User: The target is a bacterial integral membrane protein, possibly just one domain of it: MNWLHLAAYFFGGIFLANVVPHFVSGMMGQPFQTPFAKPPGHGLSSSTVNVIWGFFNAVVGYLLVVRVGNFDLRSTRDVVALAAGALLISLRLAKHFGQFHGGNAPERS

The starting binder is a nanobody: QVQLVESGGGLVQPGGSLRLSCAASGFTLSSYAMGWFRQDPGKEREFVAALGGSDGYAAYADSVKGRFTISRDNAKNTLYLQMNNPKPEDTAVYYCARVRGFDIRGGSRYGAYWGQGTQVTVSS

In silico complex, binder last:
């Protein structure tokens, strides 16, 4: 059992999932929260900063999954580790960003 | 329909205190990031304070830190701004807002919903 590879897949899933909100919002021309805004994670960064931050997350995710680990898509263990990281961060981000974008309690009409 | 109604403004002496209220309807206040902004005549709206919905994170403009406190009462669906030791420069129309992001160095207007405002006057 290679714990380093499983950890790399887990954290790789985290970084790869974190690409999605920043890359998409930035490409749509919308400001969005990043760690570089003030206050971090609550203030808004420009659409360009969000694209760059998303791309950085993609690069880190690639390095963890492919260069630190040797990810095999046919391996259930590798996929579960990656998916666990991706799901964990996605649920946390859904709640965190939901306070700014209406996702935590849709408006009553 | 989203509505924000500010109240509690008025005349206050320097060094006194005043509490502003913002009654929210049409949404659950504690699920959204909320803020207080103020506007002098002829100027742009200025950030005063903000409170996170899910994380309860509070942020304040440097000019009001230590004097103003943002809070909410979830049962009443109401946001508050406690204004202690007000100064003449705090005189402004104060607005409650539901915000899509904090801006502690200035006002954030991206996708915000605003109340009608309440006048606060600090006598000199």

Where does it sit?

Advisor: On a target helix around Lys95 to His101 and the loops spanning Pro31 to Leu44 and Gly102 to Glu107. Numbering runs sequentially along each chain, without an antibody scheme. Every structure and binding effect here, however plausible, is computed rather than measured. Each trial builds on the incumbent, the best design so far.

User: The first trial swaps binder Arg105 to Tyr and Ser108 to Thr. Arg105 sits near target Lys38, also positive; Ser108 has no stable contact. Is binding better or worse?

Advisor: Neither; predicted binding is about equal, so the starting design stays. Tyr105 rests against target Lys38, and Thr108 grazes target Leu44. Removing the repulsion this way apparently gains little.

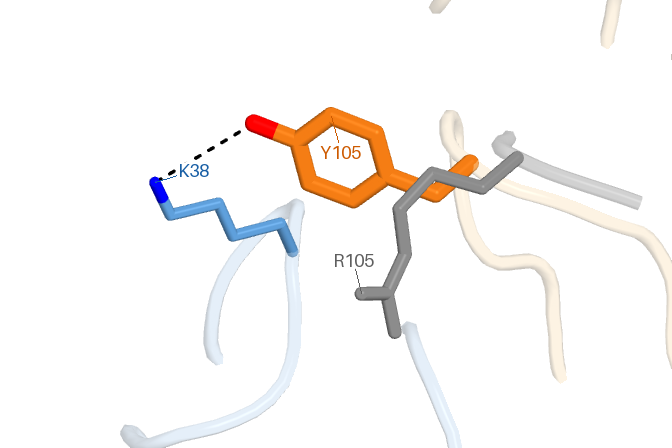
Binder Arg105 to Tyr beside target Lys38, with the old side chain gray, the new one orange and target residues blue. Dashes in these pictures mark polar contacts in a single prediction; the text counts only contacts that most of the models share.

User: Next come Gly26 to Tyr, Phe27 to Tyr, Ala33 to Thr and Tyr113 to Lys. Ala33 bonds backbone to backbone with target Gln99 and meets Phe100; the others contribute little contact. Does the target get a stronger partner?

Advisor: No, a weaker one, as modelled. Thr33 keeps those contacts and adds a hydrogen bond to target Gln99, while the other new residues make no lasting contact. The contacts don't explain the decline.

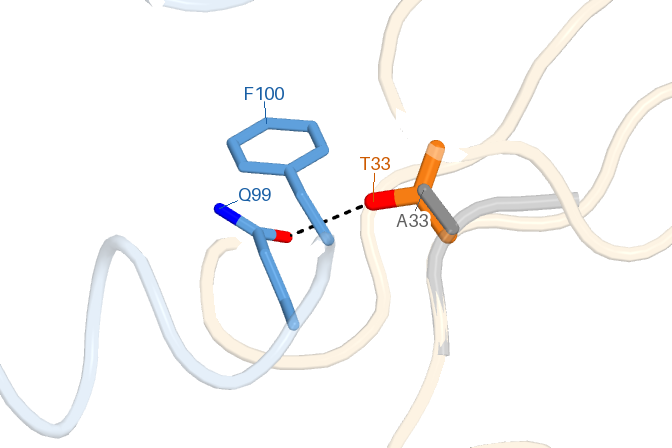
Binder Ala33 to Thr with target Gln99 and Phe100.

User: How do Gly26 to Glu and Phe102 to Thr change affinity? Gly26 brushes target Glu107 and Arg108. Phe102 lies against target Pro39, His42 and Phe100, with a backbone bond to His42.

Advisor: They are predicted to lower it sharply, and no reliable binding arrangement emerges. Threonine probably cannot fill the ring's place, though Glu26 may also contribute.

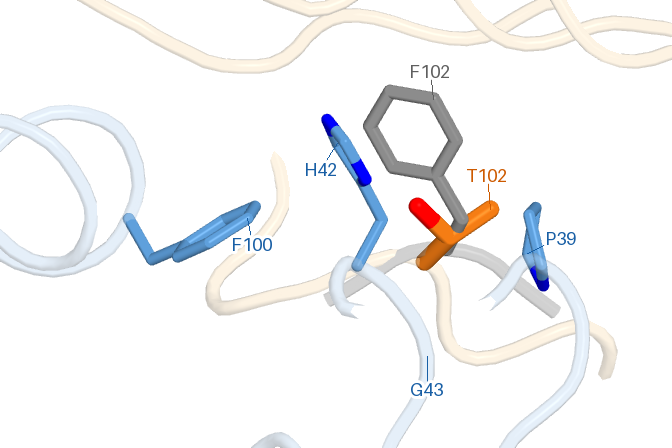
Binder Phe102 to Thr with target Pro39, His42 and Phe100.

User: Take Gly53 to Leu, Arg98 to Ser, Asp103 to Glu and Arg105 to Ser. Gly53's backbone bonds to target Gln99, Arg98 pairs with target Glu107, and the other two lie near target Lys38. Can this out-bind the incumbent?

Advisor: No, it falls far short in the prediction. Leu53 keeps the bond and presses on target Lys95 and Gln99, but the other three make no stable contact. The Glu107 salt bridge disappears, as do binder Asp55's hydrogen bonds to target His42 and Gln99. Those polar losses probably outweigh the added packing.

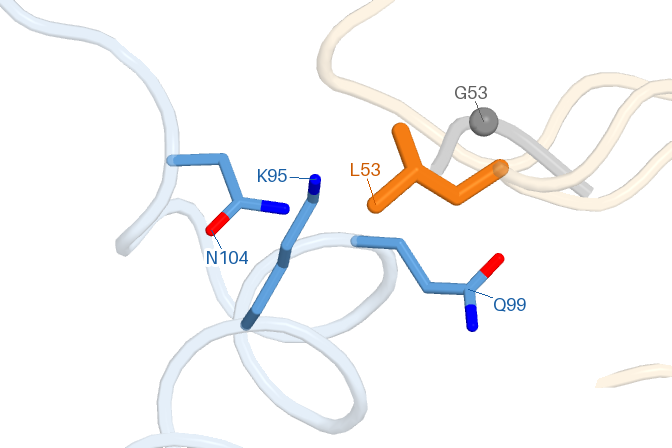
Binder Gly53 to Leu with target Lys95, Gln99 and Asn104.

User: Now Ser31 to Asn, Arg100 to Glu, Phe102 to Trp and Tyr110 to Leu. Ser31 skims the target, Arg100 bonds to target Gln33 and His101, Phe102 sits at target His42, and Tyr110 covers target Pro31 and Leu44. Better or worse?

Advisor: Worse, by prediction. Asn31 gains packing with target Asn104 and Ala105, but Glu100 loses the His101 bond and Leu110 disengages. Trp102 retains the packing without the backbone bond to target His42, perhaps because its larger ring shifts the loop.

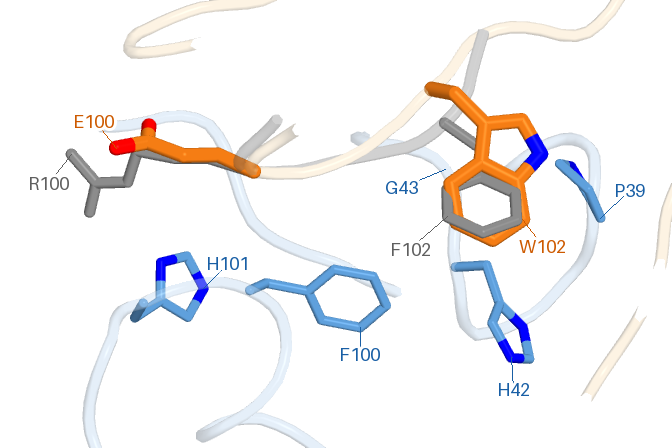
Binder Phe102 to Trp and Arg100 to Glu with target Pro39, His42, Phe100 and His101.

User: Do Phe27 to Tyr and Tyr110 to Lys make a stronger partner? Phe27 has no regular contact, while Tyr110 meets target Pro31 and Leu44.

Advisor: No, the prediction is for an equivalent one, so the incumbent stays. Neither new residue engages, and binder Tyr32 shifts its packing from target Gly102 to Ala105. Tyr110's packing seems dispensable.

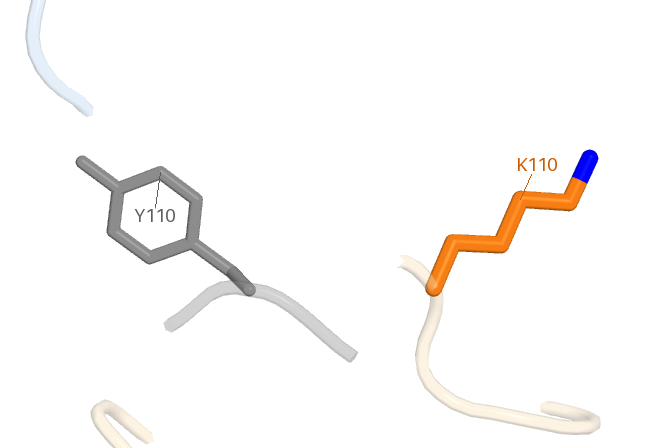
Binder Tyr110 to Lys, with the old binder overlaid on the new pose and no target residue near enough to draw.

User: What do Gly52 to Phe and Gly101 to Leu do to affinity? Gly52 grazes target Gln99, and Gly101 grazes target Gln33, His42, Leu44 and Phe100.

Advisor: Predicted affinity drops steeply, with no trustworthy placement. One or both glycines probably occupy space too tight for a large side chain.

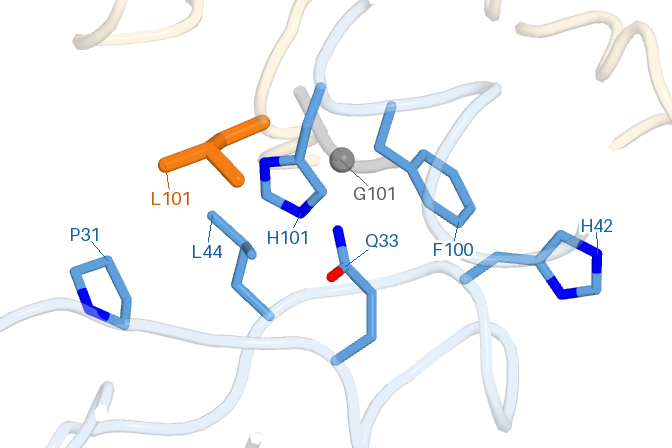
Binder Gly101 to Leu with target Gln33, His42, Leu44 and Phe100.

User: Can Phe27 to Ile with Arg105 to Glu out-bind the incumbent? Phe27 is unengaged, and Arg105 faces target Lys38.

Advisor: Yes, it is predicted to, and becomes the incumbent. Glu105 forms a salt bridge with target Lys38, binder Arg98 gains a bond to the backbone of target Phe100, and Ile27 stays unengaged. Turning repulsion into attraction is the likely reason, although the swaps are not separated.

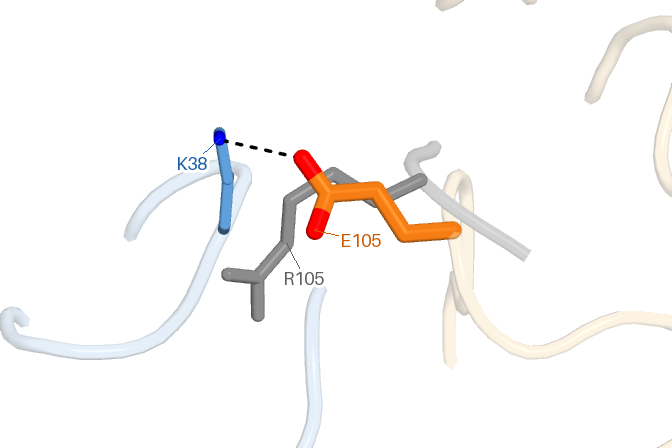
Binder Arg105 to Glu with target Lys38.

User: Consider Tyr32 to Trp, Asp55 to Asn, Phe102 to Tyr and Ile104 to Met. Tyr32 meets target Gly102 and Ala105, Asp55 bonds to target His42 and Gln99, and Phe102 and Ile104 flank target Pro39. Better or worse?

Advisor: Far worse, as computed. Trp32 lies against target His101 and Gly102, but the other three keep only glancing contacts. Even chemically modest swaps seem able, together, to unseat the interface around target His42.

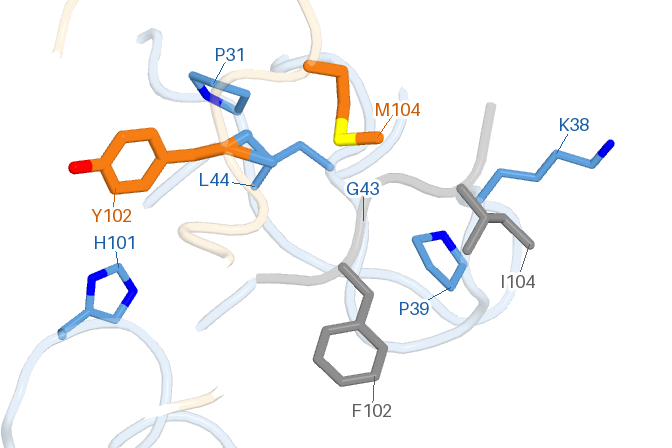
Binder Phe102 to Tyr and Ile104 to Met near target Lys38, Pro39 and Leu44, with the old binder overlaid on the new pose.

User: Do Tyr32 to Arg and Tyr57 to Phe give a stronger partner? Tyr32 bonds to target Ala105's backbone, and Tyr57 lies against target Pro39 and His42.

Advisor: No, an equivalent one in the prediction, so neither is kept. Arg32 pairs with target Glu107 and bonds to target Gln99's backbone, while Phe57 preserves the packing. The gains may be offset by losing the Ala105 bond and binder Arg98's bond to target Phe100.

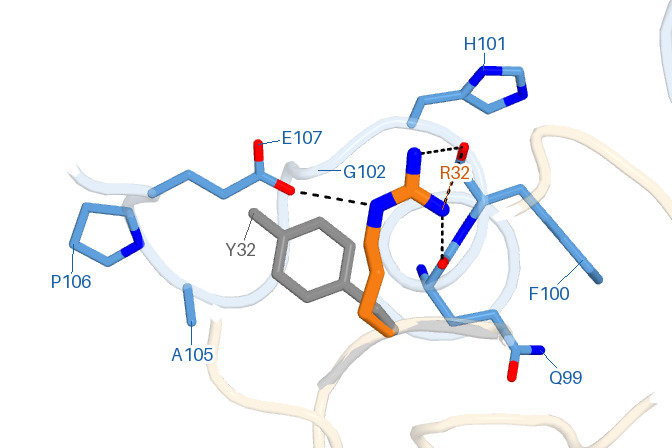
Binder Tyr32 to Arg with target Gln99, Gly102, Ala105 and Glu107.

User: How does affinity respond to Tyr32 to Glu, Gly52 to Asp, Tyr57 to Asn and Phe102 to Tyr? Tyr32 meets target Ala105, Gly52 skirts target Gln99, and the other two rings contact target Pro39 and His42.

Advisor: It is expected to fall greatly, and no dependable pose appears. An acid near target Glu107, crowding at binder position 52 and altered ring packing are all possible causes.

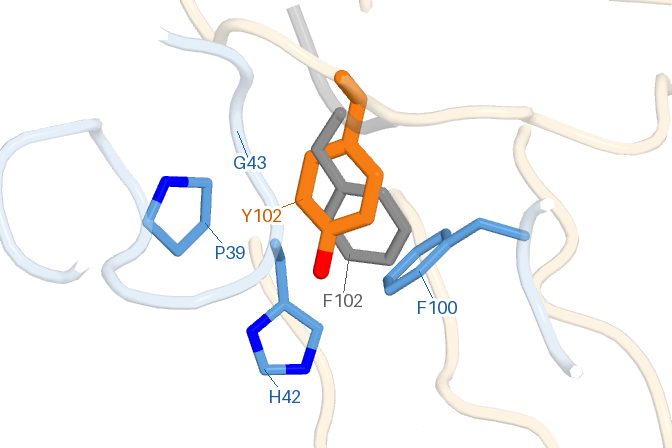
Binder Phe102 to Tyr with target Pro39, His42 and Phe100.

User: Can Ser31 to Leu, Ser54 to Thr, Asp55 to Lys and Arg100 to Leu beat the incumbent? Ser31 touches lightly, Ser54 meets target Lys95 and Gln99, Asp55 bonds to target His42 and Gln99, and Arg100's backbone bonds to target Gln33.

Advisor: No, modelled binding falls far short. Leu31 engages target Gly102 and Ala105, and Leu100 keeps its backbone bond. However, Thr54 drifts toward target Asn104 and Lys55 loses contact, so the damage probably lies in that CDR2 loop.

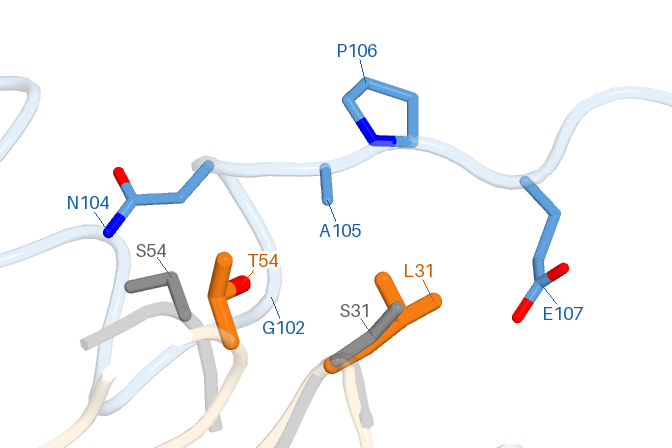
Binder Ser31 to Leu and Ser54 to Thr near target Gly102, Asn104 and Ala105, with the old binder overlaid on the new pose.

User: Next are Ser31 to Glu, Ala33 to Val, Arg100 to Ile and Tyr113 to Leu. Ala33 and Arg100 make backbone bonds to target Gln99 and Gln33 respectively; the others make only light contact. Better or worse?

Advisor: Much worse, the prediction says. Both bonds survive, and Glu31, Val33 and Ile100 add packing on target Ala105, Gln99 and Leu44. The contacts offer no clear explanation, though crowding by valine is possible.

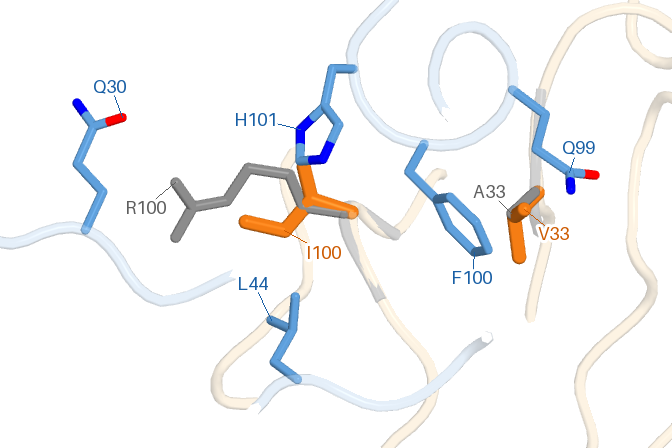
Binder Arg100 to Ile and Ala33 to Val with target Leu44, Gln99, Phe100 and His101.

User: Do Ala33 to Leu and Ala59 to His make a stronger partner? Ala33 sits against target Gln99 and Phe100, and Ala59 brushes target Pro39.

Advisor: No, a far weaker one is predicted, without a credible pose. Leucine probably cannot fit where the backbones come so close, although His59 could share the blame.

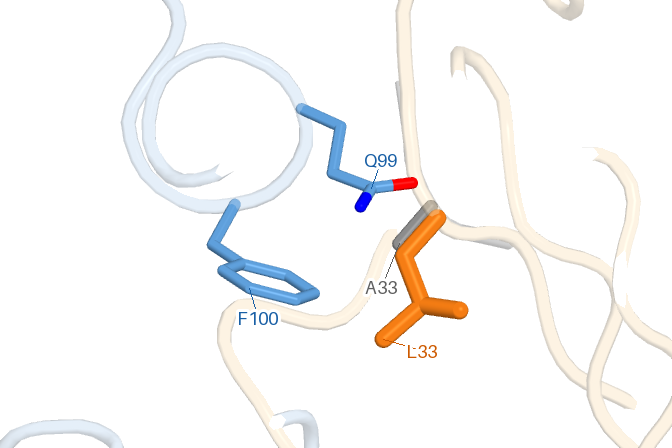
Binder Ala33 to Leu with target Gln99 and Phe100.

User: How do Gly26 to Leu, Tyr32 to Phe, Ala33 to Val and Ile104 to Leu change affinity? In order, the old residues graze target Glu107, bond to Ala105, bond to Gln99, and contact Lys38 and Pro39.

Advisor: They lower predicted affinity considerably. Phe32 lacks the hydroxyl and loses the Ala105 bond, Val33 again presses on target Gln99, and Leu104 leaves target Lys38. Binder Glu105's salt bridge also goes, so several losses probably add up.

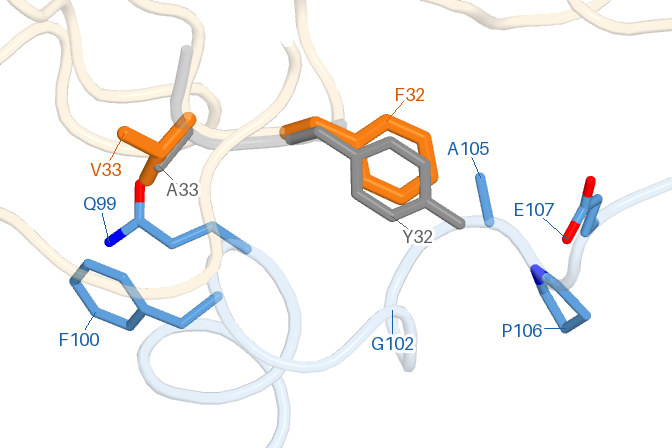
Binder Tyr32 to Phe and Ala33 to Val with target Gln99, Phe100, Gly102 and Ala105.

User: Can Ile27 to Phe, Tyr32 to Arg, Tyr57 to Phe and Ser108 to Gly out-bind the incumbent? Ile27 and Ser108 are unengaged, Tyr32 meets target Gly102 and Ala105, and Tyr57 meets target Pro39 and His42.

Advisor: Yes, in the prediction it can, and all four carry forward. Arg32 pairs with target Glu107, Phe57 keeps its packing, Phe27 grazes Glu107, and Gly108 makes no stable contact. Arg32 and Phe57 alone only tied, so Phe27, Gly108 or both seem to tip the balance, perhaps through loop shape.

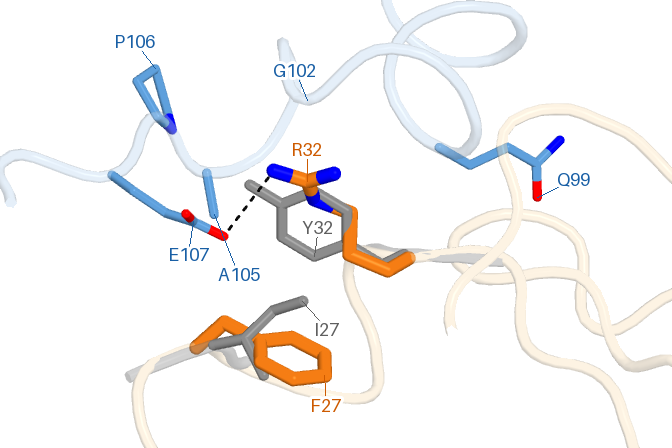
Binder Tyr32 to Arg and Ile27 to Phe with target Gly102, Ala105 and Glu107.

User: Are Gly26 to Thr and Phe102 to Ile better or worse? Gly26 brushes target Glu107, and Phe102 contacts target Pro39, His42 and Phe100.

Advisor: Predicted binding is worse. Thr26 still brushes Glu107. Ile102 keeps Pro39, His42 and the backbone bond but misses target Phe100, and binder Ile104 slips off target Lys38. Isoleucine probably lacks the ring's reach.

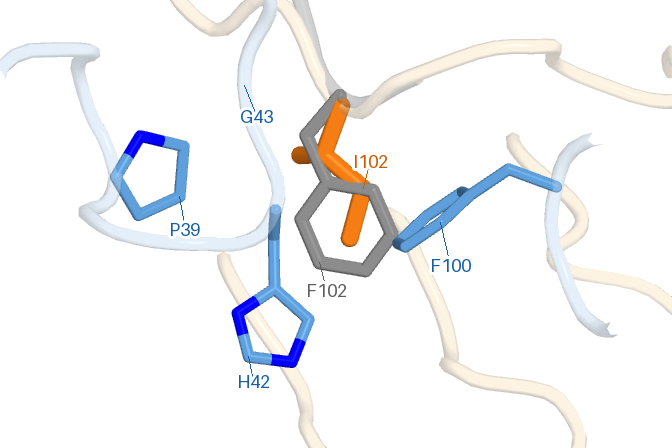
Binder Phe102 to Ile with target Pro39, His42 and Phe100.

User: Do Ser31 to Leu, Gly52 to His, Arg98 to Tyr and Val99 to Phe give a stronger partner? Arg98 pairs with target Glu107; the rest lightly touch the target around Gln99 and Phe100.

Advisor: No, a much weaker one, as modelled, with no convincing placement. Every trial replacing Gly52 ends this way, suggesting crowding, but losing Arg98's charge may matter too.

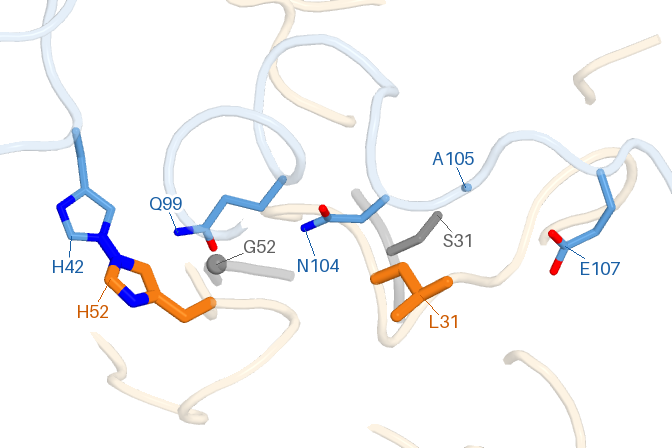
Binder Ser31 to Leu and Gly52 to His with target His42, Gln99, Asn104 and Ala105.

User: How do Ser54 to Asn and Asp55 to Glu change affinity? Ser54 meets target Lys95 and Gln99, and Asp55 bonds to target His42 and Gln99.

Advisor: They are predicted to lower it greatly. Asn54 only skims target Asn104 and Ala105, and Glu55 disengages. The charge is preserved, so this loop probably depends on precise side-chain length and shape.

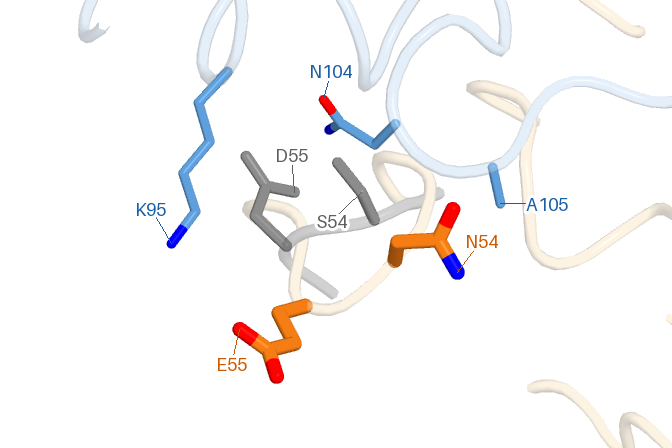
Binder Ser54 to Asn and Asp55 to Glu near target Lys95, Asn104 and Ala105, with the old binder overlaid on the new pose.

User: Which design is best overall?

Advisor: The one from trial sixteen, carrying Tyr32 to Arg, Tyr57 to Phe, Arg105 to Glu and Ser108 to Gly, with Phe27 restored. It is predicted to bind better than the start, with moderate confidence in the interface.

Its sequence is: QVQLVESGGGLVQPGGSLRLSCAASGFTLSSRAMGWFRQDPGKEREFVAALGGSDGFAAYADSVKGRFTISRDNAKNTLYLQMNNPKPEDTAVYYCARVRGFDIEGGGRYGAYWGQGTQVTVSS

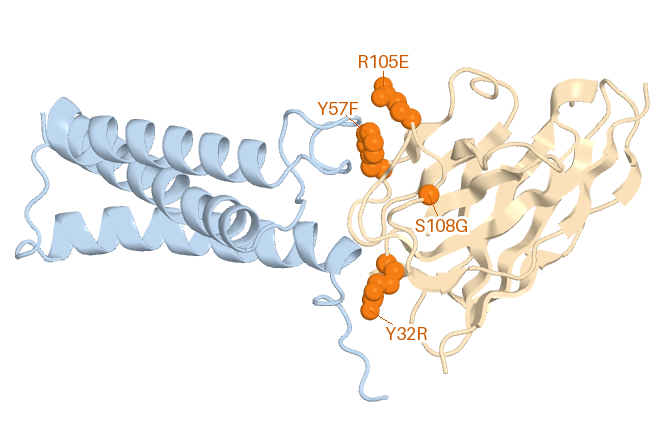
The final complex, with the target pale blue, the binder pale orange and side chains differing from the start as orange spheres.

User: What does this target want from a binder?

Advisor: The predictions favor a close-fitting core with complementary charges on either side. Target Pro39, His42 and Phe100 suit phenylalanine at binder position 102, supported by an aromatic ring at 57 and isoleucine at 104. Target Gln99 suits small residues, namely binder Ala33, Gly53 and Ser54, with the short acid Asp55 linking it to target His42. Target Lys38 favors an acid at binder position 105. Target Glu107 pairs with binder Arg98 and accepts another arginine at 32.

Most swaps come in groups, so individual blame is uncertain. Still, the predictions argue against enlarging binder Ala33, Gly52 or Gly101, replacing Phe102, Arg98 or Arg100, or disturbing Ser54 and Asp55, even with similar residues.